Interviewer: The target is endoribonuclease YbeY from Nitrospinota, with this sequence: MPVLVKNDQSVHKIDIRWIKKEARRVLSALDLENEELSILLTDDARIHELNLQYRDKDQATDVLSFPQDEDAVNETGDRLLGDVVLSVETADRQAHDHHLSLQEELILLLIHGILHLMGYDHETSRKDASFMKSKTQEIFGHIFPGRQPSGTSNF

The starting minibinder is: QEKNRSFAAGFLLNPSERFADSKEIIGAYAEKNGYDVKGKSPEEALSLLDSKQLDELMVLYYMEEKGLSEEEAKEKLKEMKRKVKASR

Designer: All structures and effects here come from computation, not from experiment.

Interviewer: Evaluate N4F with S6A: is the predicted binder better, worse or equivalent?

Designer: Equivalent, so the starting design stays. Binder N4 and S6 hydrogen-bond to the target's D71 backbone and Q68, respectively, while neither replacement makes a lasting contact. Those loop bonds appear dispensable here.

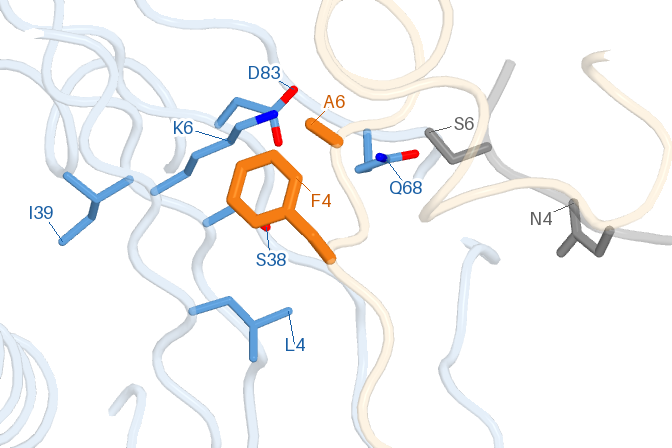
N4F and S6A near target K6 and Q68, with the old binder overlaid on the new pose, old side chains gray, new ones orange and target residues blue. In every panel, a dashed line is a polar contact in that particular model; the text follows the consensus of the predictions, so the two can differ.

Interviewer: I need a binder at least as good as the running best. Does K76M with V84L clear that bar?

Designer: No, it is predicted to fall far short. Binder K76 forms a salt bridge with target D69, and binder V84 rests against target Y54, R55 and F66. Methionine removes the charge and leucine adds bulk, but the variant has no reliable modelled placement, so the cause is unclear.

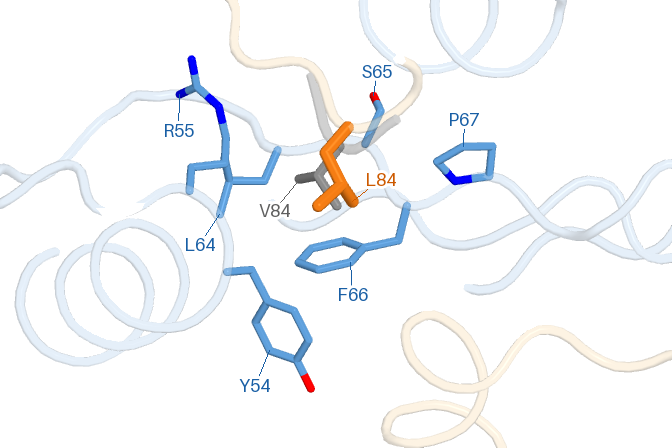
V84L beside target Y54, R55 and F66.

Interviewer: Is A9P with N14F expected to enhance or reduce affinity?

Designer: It is expected to enhance it, and becomes the running best. Proline keeps alanine's contact with target F66, though not with D83. Binder N14 touches target K6 and hydrogen-bonds to S38, whereas phenylalanine spreads across target L4, K6, S38, I39, L40 and D83. Binder L13 and E17 also gain bonds to target K6. Covering that partly hydrophobic strand surface plausibly helps, though the proline may contribute too.

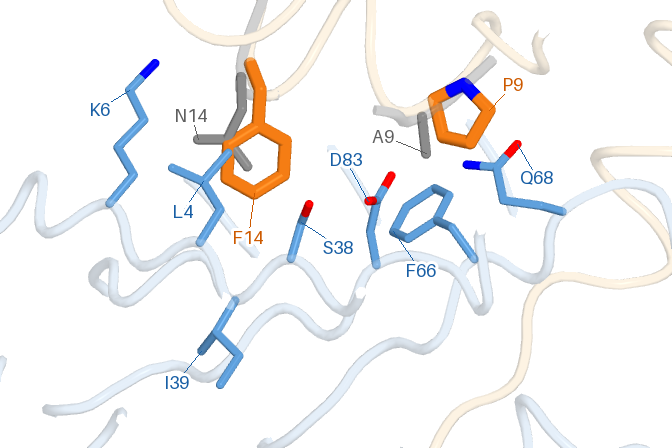
N14F and A9P with target L4, K6, S38, I39 and F66.

Interviewer: Tell me whether S51L affects predicted binding.

Designer: It seems to: binding weakens. Binder S51 hydrogen-bonds to target Q53 through both backbone and side chain. Leucine merely leans on target L52 and Q53, and binder D55 loses its bond to Q53 as well. This helix surface seems to prefer polar partners.

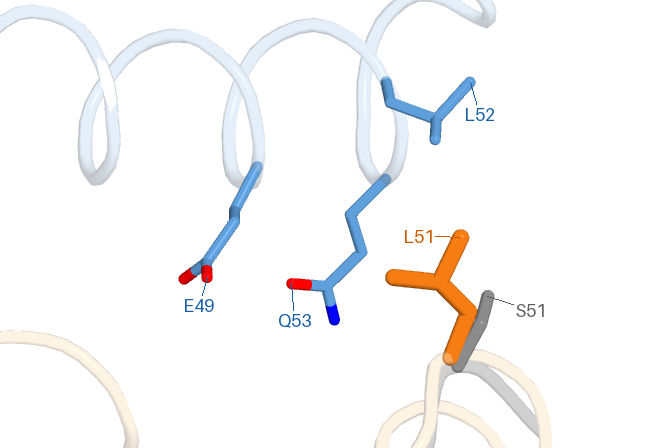
S51L next to target L52 and Q53.

Interviewer: How does K83A with A86I compare in the predictions?

Designer: It is a far worse binder. Alanine at binder position 83 still touches target P67. Isoleucine keeps A86's contact with target R55 and backbone bond to H116, and adds T61 and L64. Binder E17 stops packing against target K6, but the contacts don't explain so large a drop, and either substitution could be responsible.

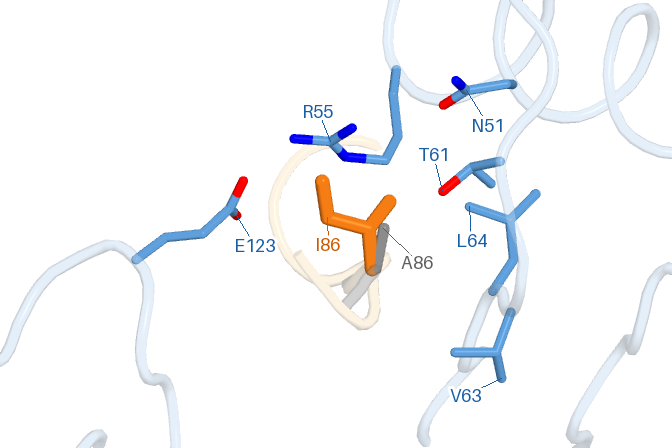
A86I among target R55, T61 and L64.

Interviewer: Does E17F at least match the running best?

Designer: No, it is predicted to fall short. Binder E17 lies against target L4 and K6 and pairs with the lysine's charge. Phenylalanine finds no stable partner, the binder shifts, and its L13 loses the backbone bond to target K6. The salt bridge probably helps hold this loop in place.

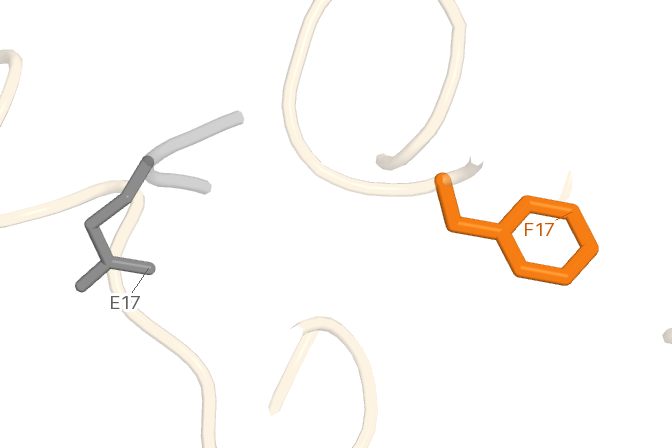
E17F, with the old binder overlaid on the new pose and no target residue near enough to draw.

Interviewer: Should we expect S6R with E17S to raise or lower affinity?

Designer: The prediction is lower. Arginine gives up binder S6's bond to target Q68 and gains nothing steady. Serine at 17 trades the salt bridge with target K6 for hydrogen bonds to target V73 as the binder moves. That echoes E17F, although the arginine may share the blame.

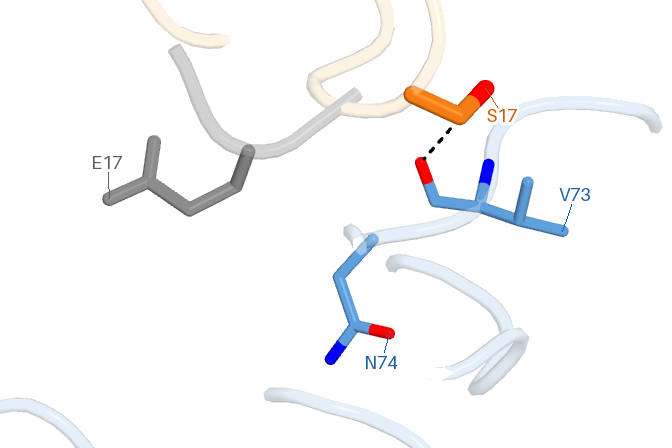
E17S near target V73 and N74, with the old binder overlaid on the new pose.

Interviewer: Does N4F with G10F change modelled binding?

Designer: It seems to weaken it. F4 only grazes target L4 and K6, in place of a hydrogen bond to D71. F10 reaches target F66 but loses glycine's backbone bond to D83. The binder shifts, pulling its L13 off target K6, L50 and F66. Since N4F was tolerated earlier, I suspect bulk at position 10, but that was a different background.

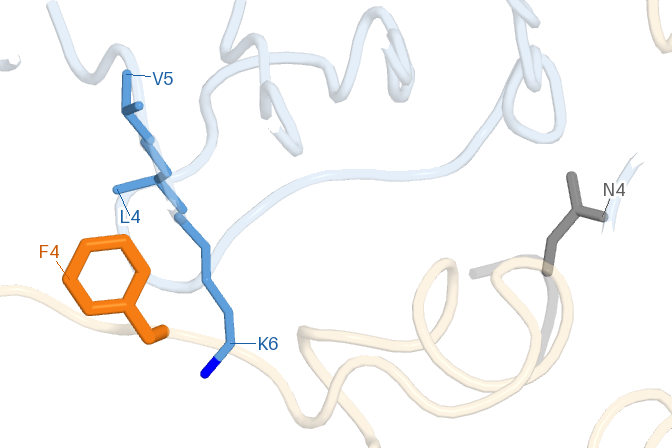
N4F near target L4 and K6, with the old binder overlaid on the new pose.

Interviewer: Evaluate L13V: better, worse or equivalent?

Designer: Worse, by prediction. Binder L13 nestles against target L50, F66 and D83, and its backbone bonds to K6. Valine only touches K6, and neighbouring binder F14 loses target L40 and D83. Valine is probably too short to reach the hydrophobic patch.

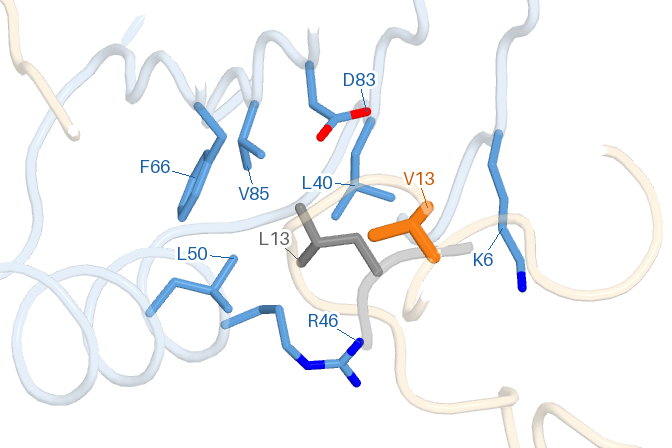
L13V with target K6, L50, F66 and D83.

Interviewer: Does A86Q with R88K hold up against the running best?

Designer: No, its predicted binding falls short. Glutamine keeps alanine's contacts and adds hydrogen bonds to target R55 and T61. Lysine keeps arginine's bond to target Q94 but loses the salt bridge to D62, and binder S6 lets go of target Q68. This pair alone can't show which substitution costs more.

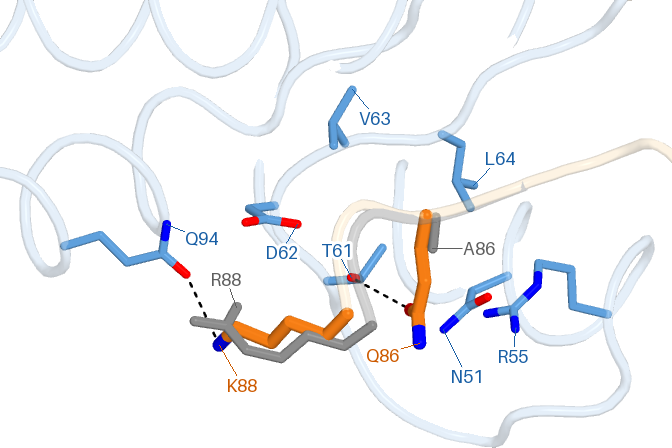
A86Q and R88K with target R55, T61, D62 and Q94.

Interviewer: Is K81R with V84T expected to enhance or reduce affinity?

Designer: To reduce it greatly. Arginine stays against target Y54 but loses binder K81's bond to the target Q53 backbone. Threonine keeps valine's contacts with target R55 and F66 but loses Y54. A hydroxyl may suit this aromatic site poorly, although both substitutions loosen the hold on the same target helix.

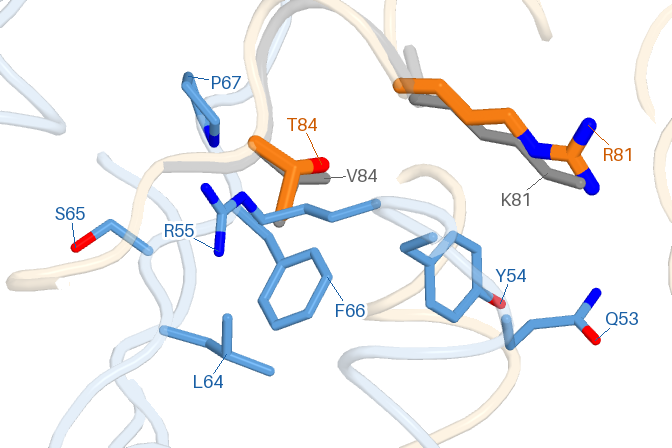
V84T and K81R with target Q53, Y54, R55 and F66.

Interviewer: Tell me whether M58F affects binding.

Designer: It seems to: predicted binding weakens. Neither side chain holds onto the target, yet binder S51 and L54 lose their contacts with target Q53. The effect looks indirect, perhaps because the ring disturbs packing around that binder helix.

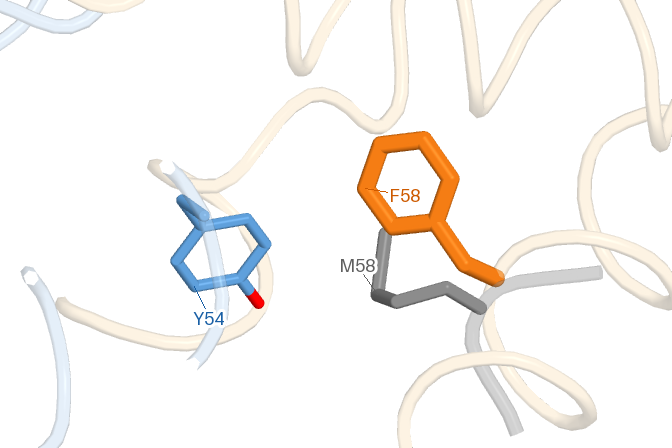
M58F with target Y54.

Interviewer: What is the prediction for L13R: better, worse or equivalent?

Designer: Far worse. Arginine leaves target L50 and F66 for a hydrogen bond to S38 and a salt bridge with D83. The binder shifts, and its F14 comes off target K6 and S38. Taken with L13V, this suggests the position needs both reach and hydrophobicity, which a new charge pair doesn't replace.

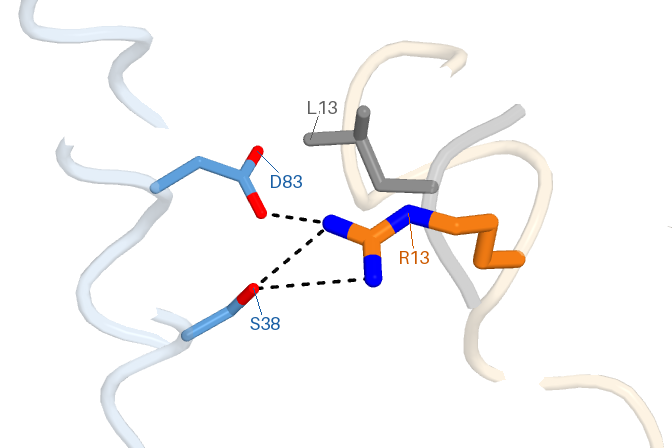
L13R with target S38 and D83, with the old binder overlaid on the new pose.

Interviewer: Is R88K alone at least as good as the running best?

Designer: Yes, it is predicted to match it, though it isn't carried forward. Lysine again keeps the bond to target Q94 and loses the bridge to D62, so that bridge seems unimportant. This points to A86Q as the cause of the earlier drop, despite its added hydrogen bonds.

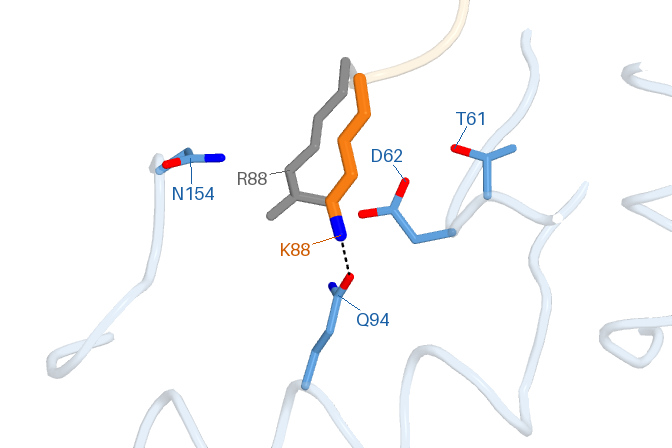
R88K near target D62 and Q94.

Interviewer: Is F19Y expected to enhance or reduce affinity?

Designer: It is expected to enhance it, and becomes the running best. Binder F19 has no lasting target contact. Tyrosine just brushes target Q68, while binder S6 loses its bond to that residue. These small changes don't explain the gain.

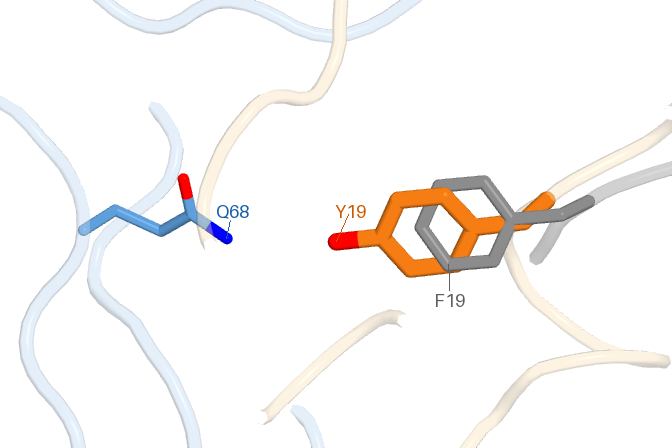
F19Y beside target Q68.

Interviewer: Does N4T with V84E alter predicted binding?

Designer: It seems to weaken it drastically, and no trustworthy placement emerges. In the running best, binder N4 makes a backbone bond with target V73, and binder V84 sits against target Y54, R55 and F66. Putting a charge between those aromatic rings is the likelier problem, though N4T isn't ruled out.

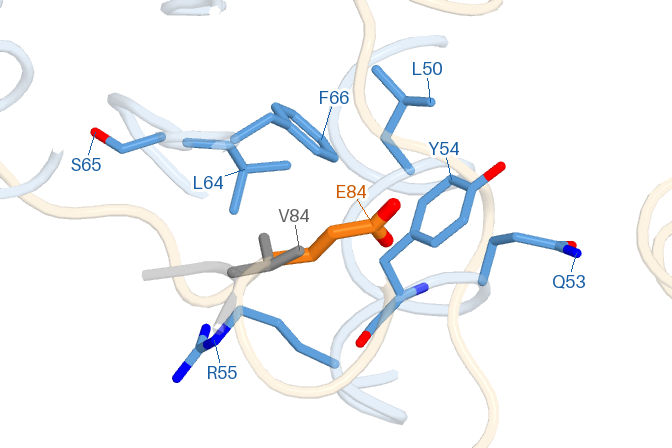
V84E by target Y54, R55 and F66, with the variant overlaid on the earlier design's pose.

Interviewer: Which design is best overall?

Designer: The one carrying A9P, N14F and F19Y, which has a confidently modelled interface and is predicted to bind far better than the start: QEKNRSFAPGFLLFPSERYADSKEIIGAYAEKNGYDVKGKSPEEALSLLDSKQLDELMVLYYMEEKGLSEEEAKEKLKEMKRKVKASR

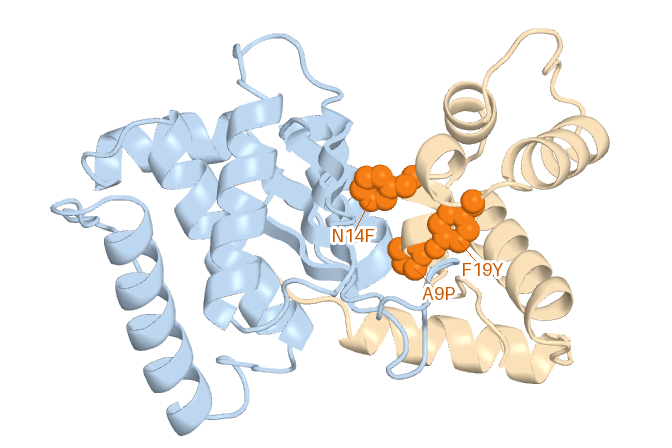
The final complex, with the target pale blue, the binder pale orange and side chains that differ from the start as orange spheres.

Interviewer: What does this target want from a binder?

Designer: The predictions favor hydrophobic contact with polar support around it. Binder L13 reaches target L50 and F66, with binder P9 also on F66. Binder F14 covers the target strands around L4 and L40, while E17 supplies an acid for target K6. P9 and F14 are supported only as a pair.

At the binder's tail, the predictions favor valine at 84 against target Y54 and F66, and small alanine at 86. Every variant changing either fares worse, though each carries a second substitution. They also favor a small polar residue at binder position 51 for target Q53, methionine at 58 and, for unclear reasons, tyrosine at 19. Position 88 accepts arginine or lysine.

They disfavor shortening or charging binder L13, removing the acid at 17, and placing phenylalanine at 58 or probably at 10. Added contacts alone are no sign of a better design.